# Editing an antibody Fv against a lipoyl-binding domain

The target was a lipoyl-binding domain-containing protein from Alphaproteobacteria.

Target sequence: MVEIRISSDLWDANVNPEGIIANWFYPDGSAVAAGATITELMVEKTTFDITAPSAGILHIAVPKDGVVKPGMVVGTIDAA

Starting Fv, numbered sequentially along each chain (H: heavy, L: light; target residues have no prefix): VH: QVQLVQSGAEVKKPGSSVKVSCKASGYTFTSYNISWVRQAPGQGLEYLGIIFPRYDTTNYNEKFKGRVTITADKSTSTAYMELSSLRSEDTAVYYCAREPIRRPGIPDEGTVWGQGTMVTVSS VL: DVVMTQSPLSLPVTLGQPASISCRSSQSLRFLDGKTLLYWFQQRPGQSPRRLIYEVSNRDSGVPDRFSGSGSGTDFTLKISRVEAEDVGVYYCMQDVKYPDTFGQGTKLEIK

This is the structural model for those sequences.
Amino acid sequence: MVEIRISSDLWDANVNPEGIIANWFYPDGSAVAAGATITELMVEKTTFDITAPSAGILHIAVPKDGVVKPGMVVGTIDAA
Amino acid sequence: QVQLVQSGAEVKKPGSSVKVSCKASGYTFTSYNISWVRQAPGQGLEYLGIIFPRYDTTNYNEKFKGRVTITADKSTSTAYMELSSLRSEDTAVYYCAREPIRRPGIPDEGTVWGQGTMVTVSS
Amino acid sequence: DVVMTQSPLSLPVTLGQPASISCRSSQSLRFLDGKTLLYWFQQRPGQSPRRLIYEVSNRDSGVPDRFSGSGSGTDFTLKISRVEAEDVGVYYCMQDVKYPDTFGQGTKLEIK
């Protein structure tokens, strides 16, 4: 199991405390390749791409429109 | 040529609602955002909110939350702003504006504004 | 909300002379990606607003080079090196670092 974690350095929570999951490109339970763009986060009007840290089966923990913060786990990837 | 064409002027009574349309052309509608800004006669600019058609997401200025609804119809490339419970203070020119989706490291593409829609609220 | 304060609010200028408009924000406009999200708009009489400057100092396409922007943190300036008759209108600064977007009060530029 590999965690899909928002980097603690992606944004300064003191300036912008929250973001949202704007989009997931793959459904829960689907296979993803390492390095594939799997989700888009939005902080204010800015979109950030999040890539898969490994290949495997995607498990989504924070759905579209869910609130996110730096350091948060938004899903996991299980090795096939 | 990118264009935003807004619906015509409206005269409304207090307590009613108005819905202003903003028809977009010349670009892929879901690749950009539409924001709404108003300007009372002789006054400055005031932000109402924004719709992100790519994500079906909206954000509203808290001042207007509960009275403003921003929607989009992707099949007609048209954004709408509806303001309810109108007051005389809502008399203004209402503008839509196209904004790019902002991404780190990507240069800003600029904005495009509609021609404005005068909404007059009077008894 | 981030408060944007412009000065002066009225700016009569002799044709051909420089003009300078100040904008101050109630907090830093530096966004998490390192950009400073401060913008300048021009509204000519009877027209929709037009963006002139994005991210402090970058001119939009078609904006004459007599317009320049500068500043950092909370203090920003729009300068016109030589005012022309077509520059008459109202100028607004705007921040886009934190929702909702907020504008300065506007500076009305007139030829005296």

All structures and changes in binding described here were predicted by a computational model, and none was measured.

## Step 1: H:Phe52 to Trp

H:Phe52 in CDR-H2, which rested against Met42 and Lys45, was enlarged to Trp. The variant was predicted to bind worse than the parent sequence, and the edit was dropped.

The indole touched Met42 and Thr47 but not Lys45. H:Tyr55 also lost its hydrogen bond to Thr47, and L:Leu32 its contact with Val43. The larger ring probably could not fit without disturbing its neighbours.

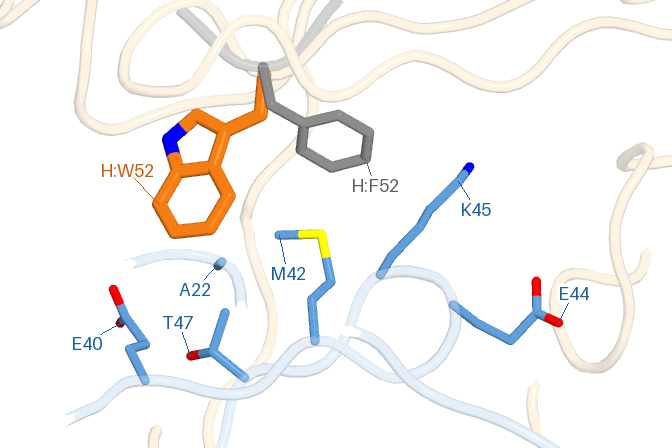
H:Phe52 to Trp near Met42, Lys45 and Thr47, with the old side chain gray, the new one orange and target residues blue. Only one of the repeated predictions is pictured each time, with dashes for its possible hydrogen bonds; the text follows the consensus of the predictions, so the two can differ.

## Step 2: H:Ile50 to Lys

Lys replaced H:Ile50, a CDR-H2 residue lying against Lys45. Predicted binding was far worse, so Ile stayed.

The variant could not be placed reliably on the target, leaving no contacts to interpret. A plausible cause was repulsion from Lys45, which in the parent sequence formed salt bridges with H:Glu99, L:Asp96 and L:Asp101.

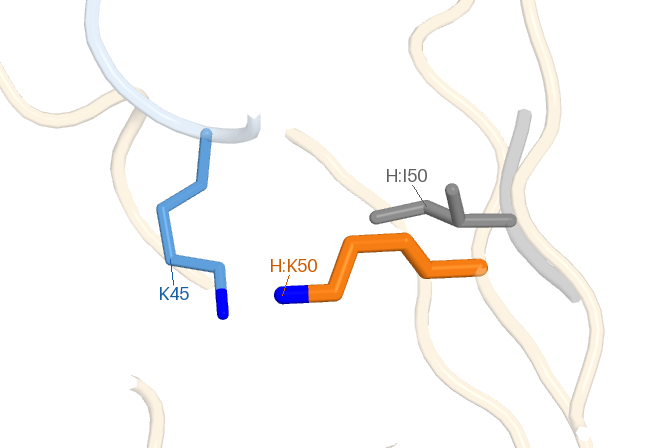
H:Ile50 to Lys, shown with Lys45.

## Step 3: L:Tyr99 to Leu

In CDR-L3, L:Tyr99 touched Glu44 and made a backbone hydrogen bond to it. With Leu there, the Fv was predicted to bind better and became the parent sequence.

Leu preserved both interactions and also reached Lys45. Its branched side chain may have fitted the hydrocarbon stem of that lysine better than a flat ring did.

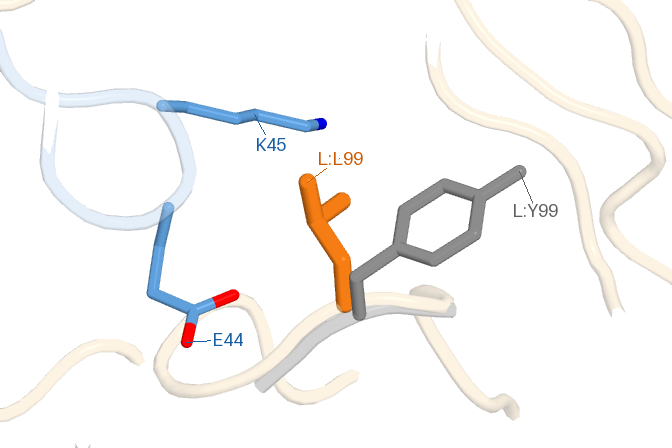
L:Tyr99 to Leu beside Glu44 and Lys45.

## Step 4: L:Leu32 to Asn

L:Leu32 in CDR-L1, then in contact with Trp11 and Phe48, was changed to the polar Asn. The prediction hardly moved, and Leu was retained.

Asn still touched Trp11, lost Phe48 and hydrogen bonded to the backbone of Leu10. The polar gain appeared to offset the hydrophobic loss.

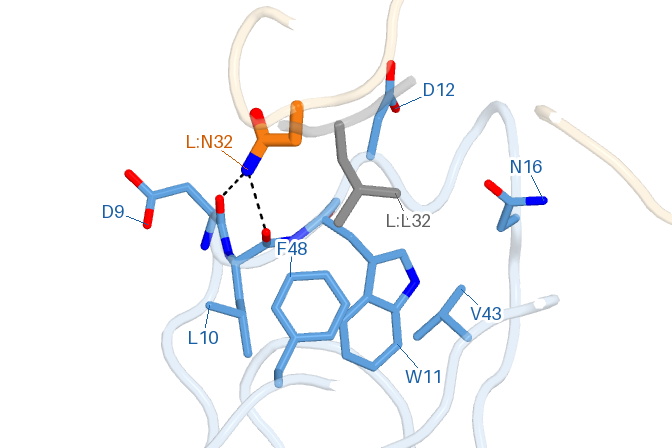
L:Leu32 to Asn near Leu10, Trp11 and Phe48.

## Step 5: H:Pro104 to Glu

This edit put Glu in place of H:Pro104, whose ring in CDR-H3 met Thr46 and Phe48. The variant was predicted to bind about as well as the parent sequence and was not kept.

Glu found no lasting partner, but H:Thr57 gained a hydrogen bond to Asp65 and H:Arg102 settled against Thr46. These gains may have compensated for the missing ring.

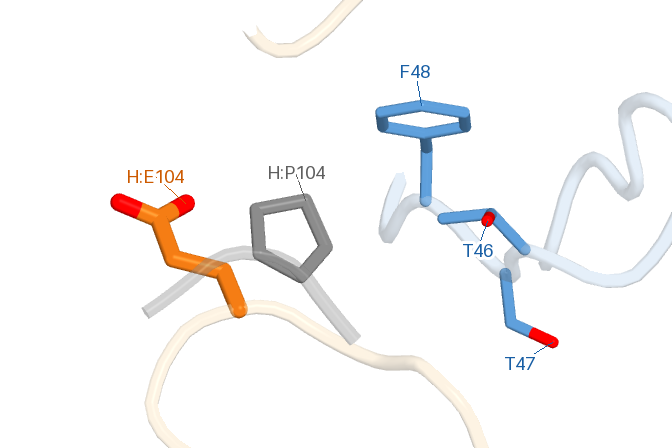
H:Pro104 to Glu with Thr46, Thr47 and Phe48.

## Step 6: H:Tyr55 to Leu

H:Tyr55 in CDR-H2 lay across Ala22, Asn23, Glu40 and Met42, with hydrogen bonds to Glu40 and Thr47 and a backbone hydrogen bond to Lys64. Changing it to Leu made predicted binding worse, and Tyr remained.

Only the Ala22 contact and the backbone bond survived, and H:Arg103 came away from Thr47. Leu lacks both the broad ring and the hydroxyl, which likely explained the decline.

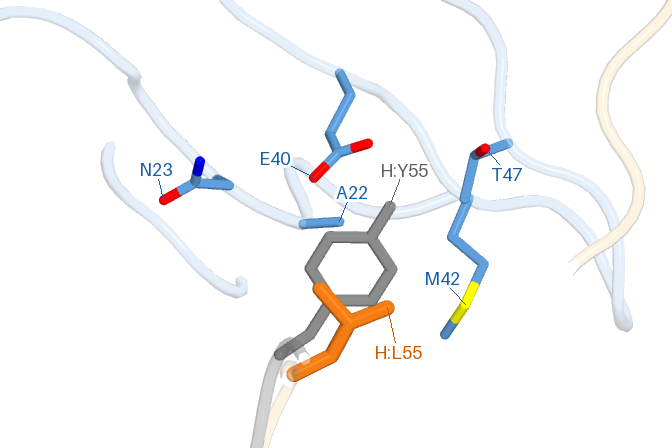
H:Tyr55 to Leu among Ala22, Asn23, Glu40, Met42 and Thr47.

## Step 7: L:Val56 to Ala

L:Val56 in CDR-L2 had no persistent contact with the target and was trimmed to Ala. Predicted binding was essentially unchanged, so the parent sequence stood.

Ala made no stable contact either, consistent with a position outside the interface.

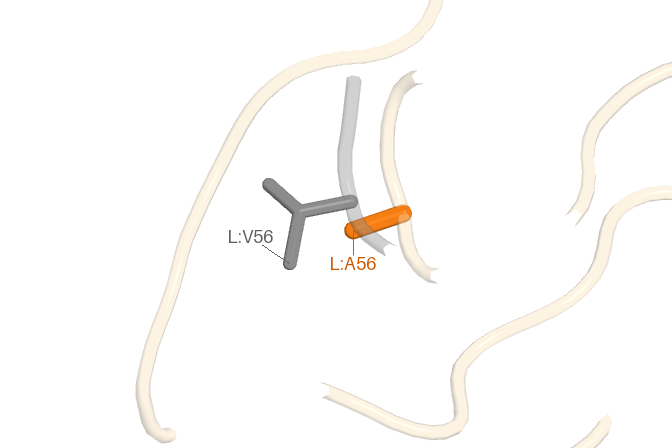
L:Val56 to Ala, with no target residue close enough to draw.

## Step 8: H:Phe52 to His

H:Phe52, the ring against Met42 and Lys45, was replaced with the smaller, more polar His. This Fv was predicted to bind far worse and was discarded.

His touched only Met42. H:Arg54 lost its salt bridge to Glu40 and H:Tyr55 its packing against Glu40 and Met42, although H:Arg102 gained a backbone-to-backbone hydrogen bond with Lys45. Both His and Trp lost Lys45 and unsettled H:Tyr55, suggesting that the size and nonpolar face of Phe helped seat CDR-H2.

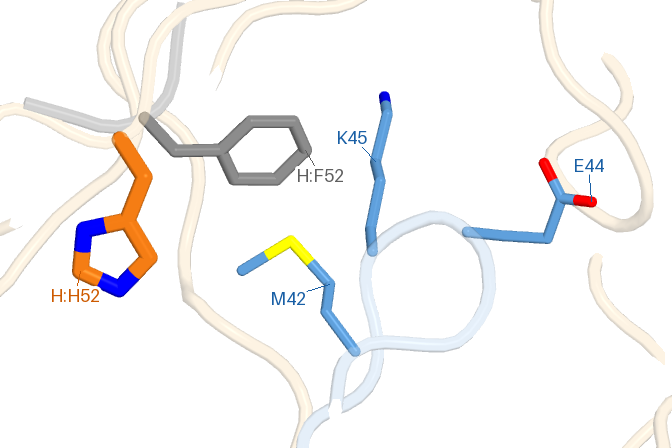
H:Phe52 to His near Met42, Glu44 and Lys45.

## Step 9: H:Tyr55 to Gln

Gln was substituted for H:Tyr55, which covered the patch around Ala22 and Met42 and hydrogen bonded to Glu40 and Thr47. The result was worse predicted binding, and the edit was set aside.

Gln retained contact with Ala22 and Met42 and the bonds to Glu40 and Lys64. It gave up the Thr47 bond and the packing against Asn23 and Glu40, so a flexible amide apparently did only part of the tyrosine's job.

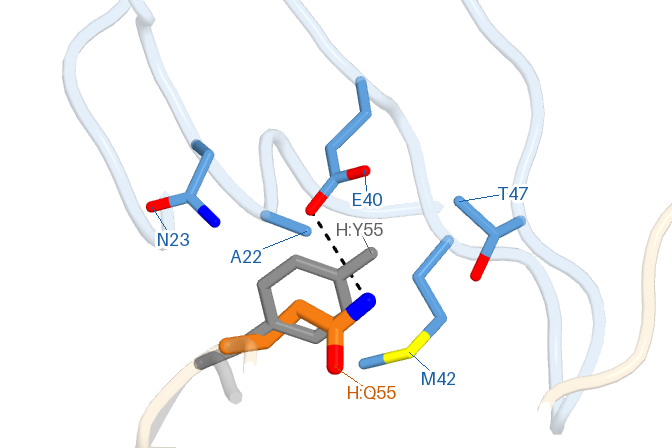
H:Tyr55 to Gln with Ala22, Asn23, Glu40, Met42 and Thr47.

## Step 10: H:Thr57 to Arg

H:Thr57 in CDR-H2 only grazed Ile20, Met42, Lys64 and Asp65. An Arg in its place was predicted to bind better, and the edit joined L:Leu99 in the parent sequence.

Arg lay against Ile20 and formed a salt bridge with Asp65, while H:Arg102 lost contact with Lys45. The longer side chain probably engaged a surface that Thr could scarcely reach.

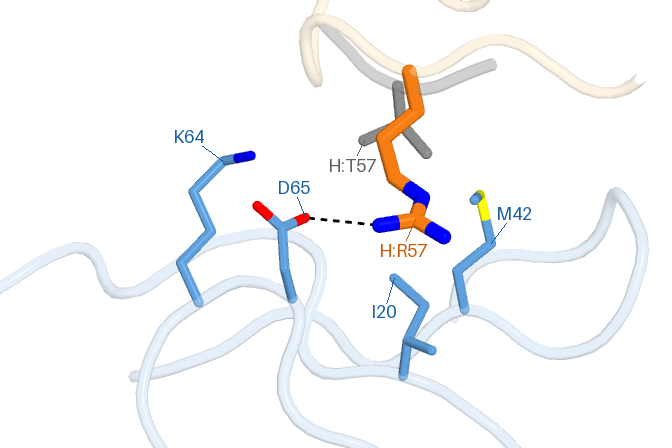
H:Thr57 to Arg near Ile20, Met42, Lys64 and Asp65.

## Step 11: H:Thr111 to Val

H:Thr111 in CDR-H3, which lacked any stable target contact, became the similarly shaped Val. The variant was predicted to bind neither better nor worse, and Thr was kept.

Val did not engage the target either, so the hydroxyl seemed to matter little.

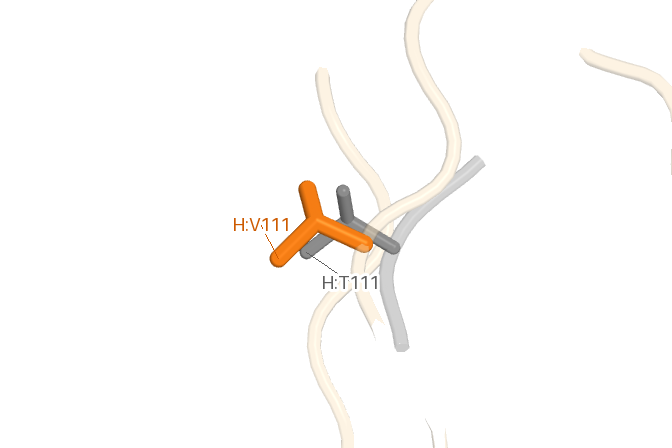
H:Thr111 to Val, with no target residue near enough to show.

## Step 12: H:Tyr55 to Arg

Arg took the place of H:Tyr55, whose partners included Ala22, Met42, Thr47 and the acidic Glu40. Binding was predicted to be far worse, and the parent sequence was left alone.

Arg formed a salt bridge with Glu40 and touched Asn23, but lost Ala22, Met42, Thr47 and the backbone bond to Lys64. Elsewhere, H:Arg102 regained Lys45 and L:Phe31 lost Val43. A charge pair apparently could not replace the fit of the ring. Leu and Gln had both kept Ala22 and Lys64, perhaps explaining their milder penalties.

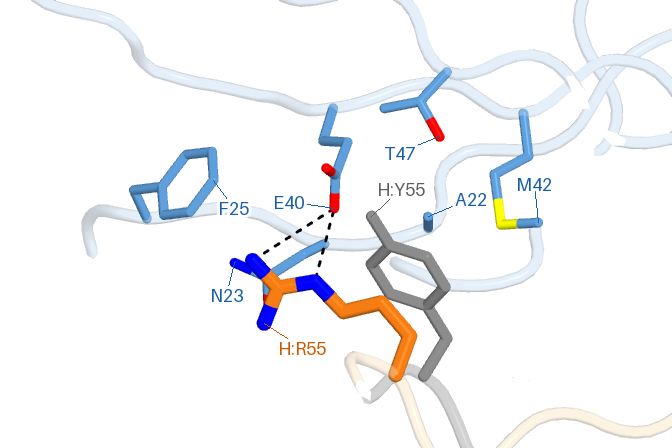
H:Tyr55 to Arg among Ala22, Asn23, Glu40, Met42 and Thr47.

## Step 13: L:Lys35 to Ile

L:Lys35 in CDR-L1, with no lasting target contact, was changed to Ile. The variant was predicted to bind better and became the parent sequence.

Ile also stayed clear of the target. However, L:Arg30 gained a salt bridge with Asp12 and L:Lys98 a hydrogen bond to the backbone of Val15, while L:Phe31 lost Glu44 and L:Leu32 lost Val43 and Phe48. The benefit was presumably indirect, perhaps through a shift of the light-chain loops.

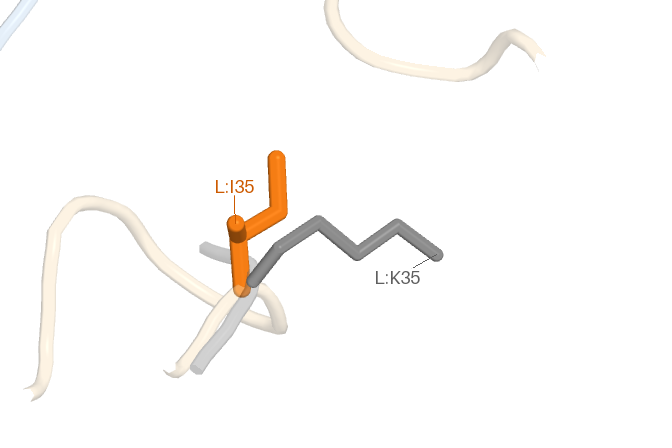
L:Lys35 to Ile, with no target residue within drawing distance.

## Step 14: L:Leu99 to Ile

L:Leu99, which touched Glu44 and Lys45 and made a backbone hydrogen bond to Glu44, was swapped for its isomer Ile. Predicted binding stayed level, and Leu was carried forward.

Ile kept the backbone bond and the Lys45 contact but no longer packed against Glu44, while H:Tyr47 gained a hydrogen bond to Lys45. Both aliphatic residues reached Lys45 where Tyr had not, supporting the idea that this contact mattered.

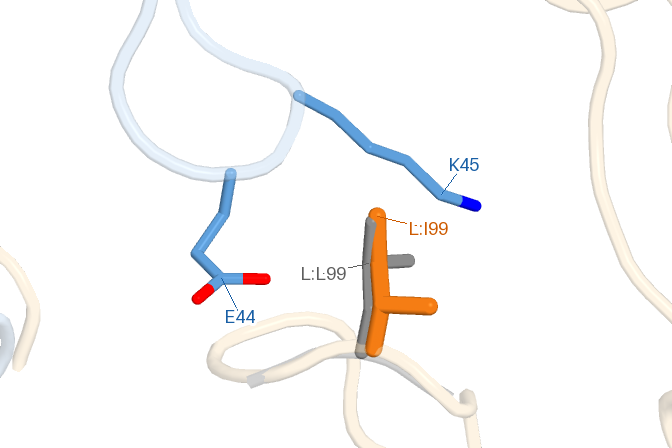
L:Leu99 to Ile beside Glu44 and Lys45.

## Step 15: H:Arg57 to Leu

Leu replaced H:Arg57, which lay against Ile20 and paired with Asp65. The two versions were predicted to bind about equally, so Arg stayed.

Leu kept the Ile20 contact without the salt bridge, and L:Leu32 regained Phe48. Reaching Ile20 may therefore have mattered more than charge, though the recovered light-chain contact could have masked a loss.

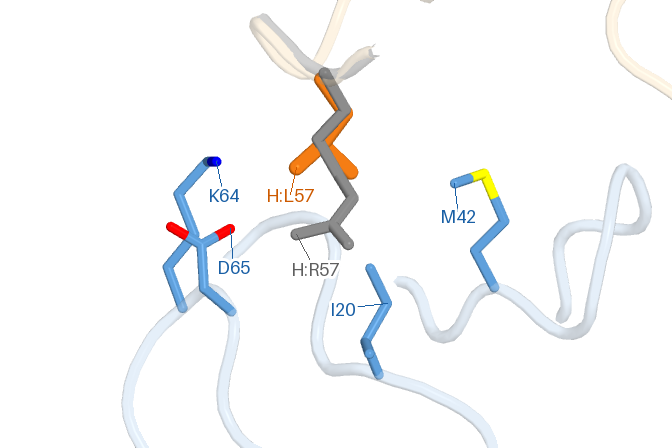
H:Arg57 to Leu near Ile20, Met42, Lys64 and Asp65.

## The final design and what the predictions favored

The best design combined L:Tyr99 to Leu, H:Thr57 to Arg and L:Lys35 to Ile. It was predicted to bind far better than the starting Fv, with a confidently modelled interface.

Final sequence: VH: QVQLVQSGAEVKKPGSSVKVSCKASGYTFTSYNISWVRQAPGQGLEYLGIIFPRYDRTNYNEKFKGRVTITADKSTSTAYMELSSLRSEDTAVYYCAREPIRRPGIPDEGTVWGQGTMVTVSS VL: DVVMTQSPLSLPVTLGQPASISCRSSQSLRFLDGITLLYWFQQRPGQSPRRLIYEVSNRDSGVPDRFSGSGSGTDFTLKISRVEAEDVGVYYCMQDVKLPDTFGQGTKLEIK

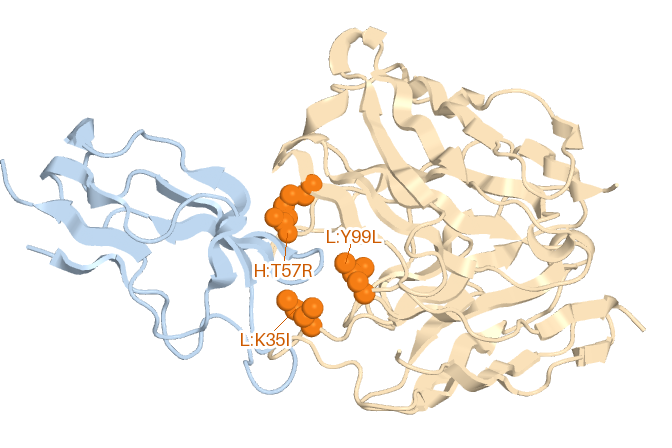
The final complex, with the target pale blue, the binder pale orange and side chains that differ from the start as orange spheres.

The predictions favored a binder that surrounded Lys45 with acidic partners (H:Glu99, L:Asp96 and L:Asp101) and nonpolar side chains (H:Ile50, H:Phe52 and Leu or Ile at L:99). The patch around Ala22, Glu40 and Met42 was best served by H:Tyr55, offering both a ring and a hydroxyl. Arginines, left unedited, supplied further polar contacts: H:Arg54 to Glu40, H:Arg103 to Glu40 and Asp49, and H:Arg102 to Thr46 and Thr47.

At H:57, the predictions preferred a side chain long enough to rest on Ile20, whether Arg or Leu. At L:35 they preferred Ile over Lys, despite its lack of direct contact. L:32, L:56, H:104 and H:111 each tolerated the one replacement tried. The changes they argued against were Lys at H:50 next to Lys45, a larger or more polar ring at H:52, and Leu, Gln or especially Arg in place of H:Tyr55.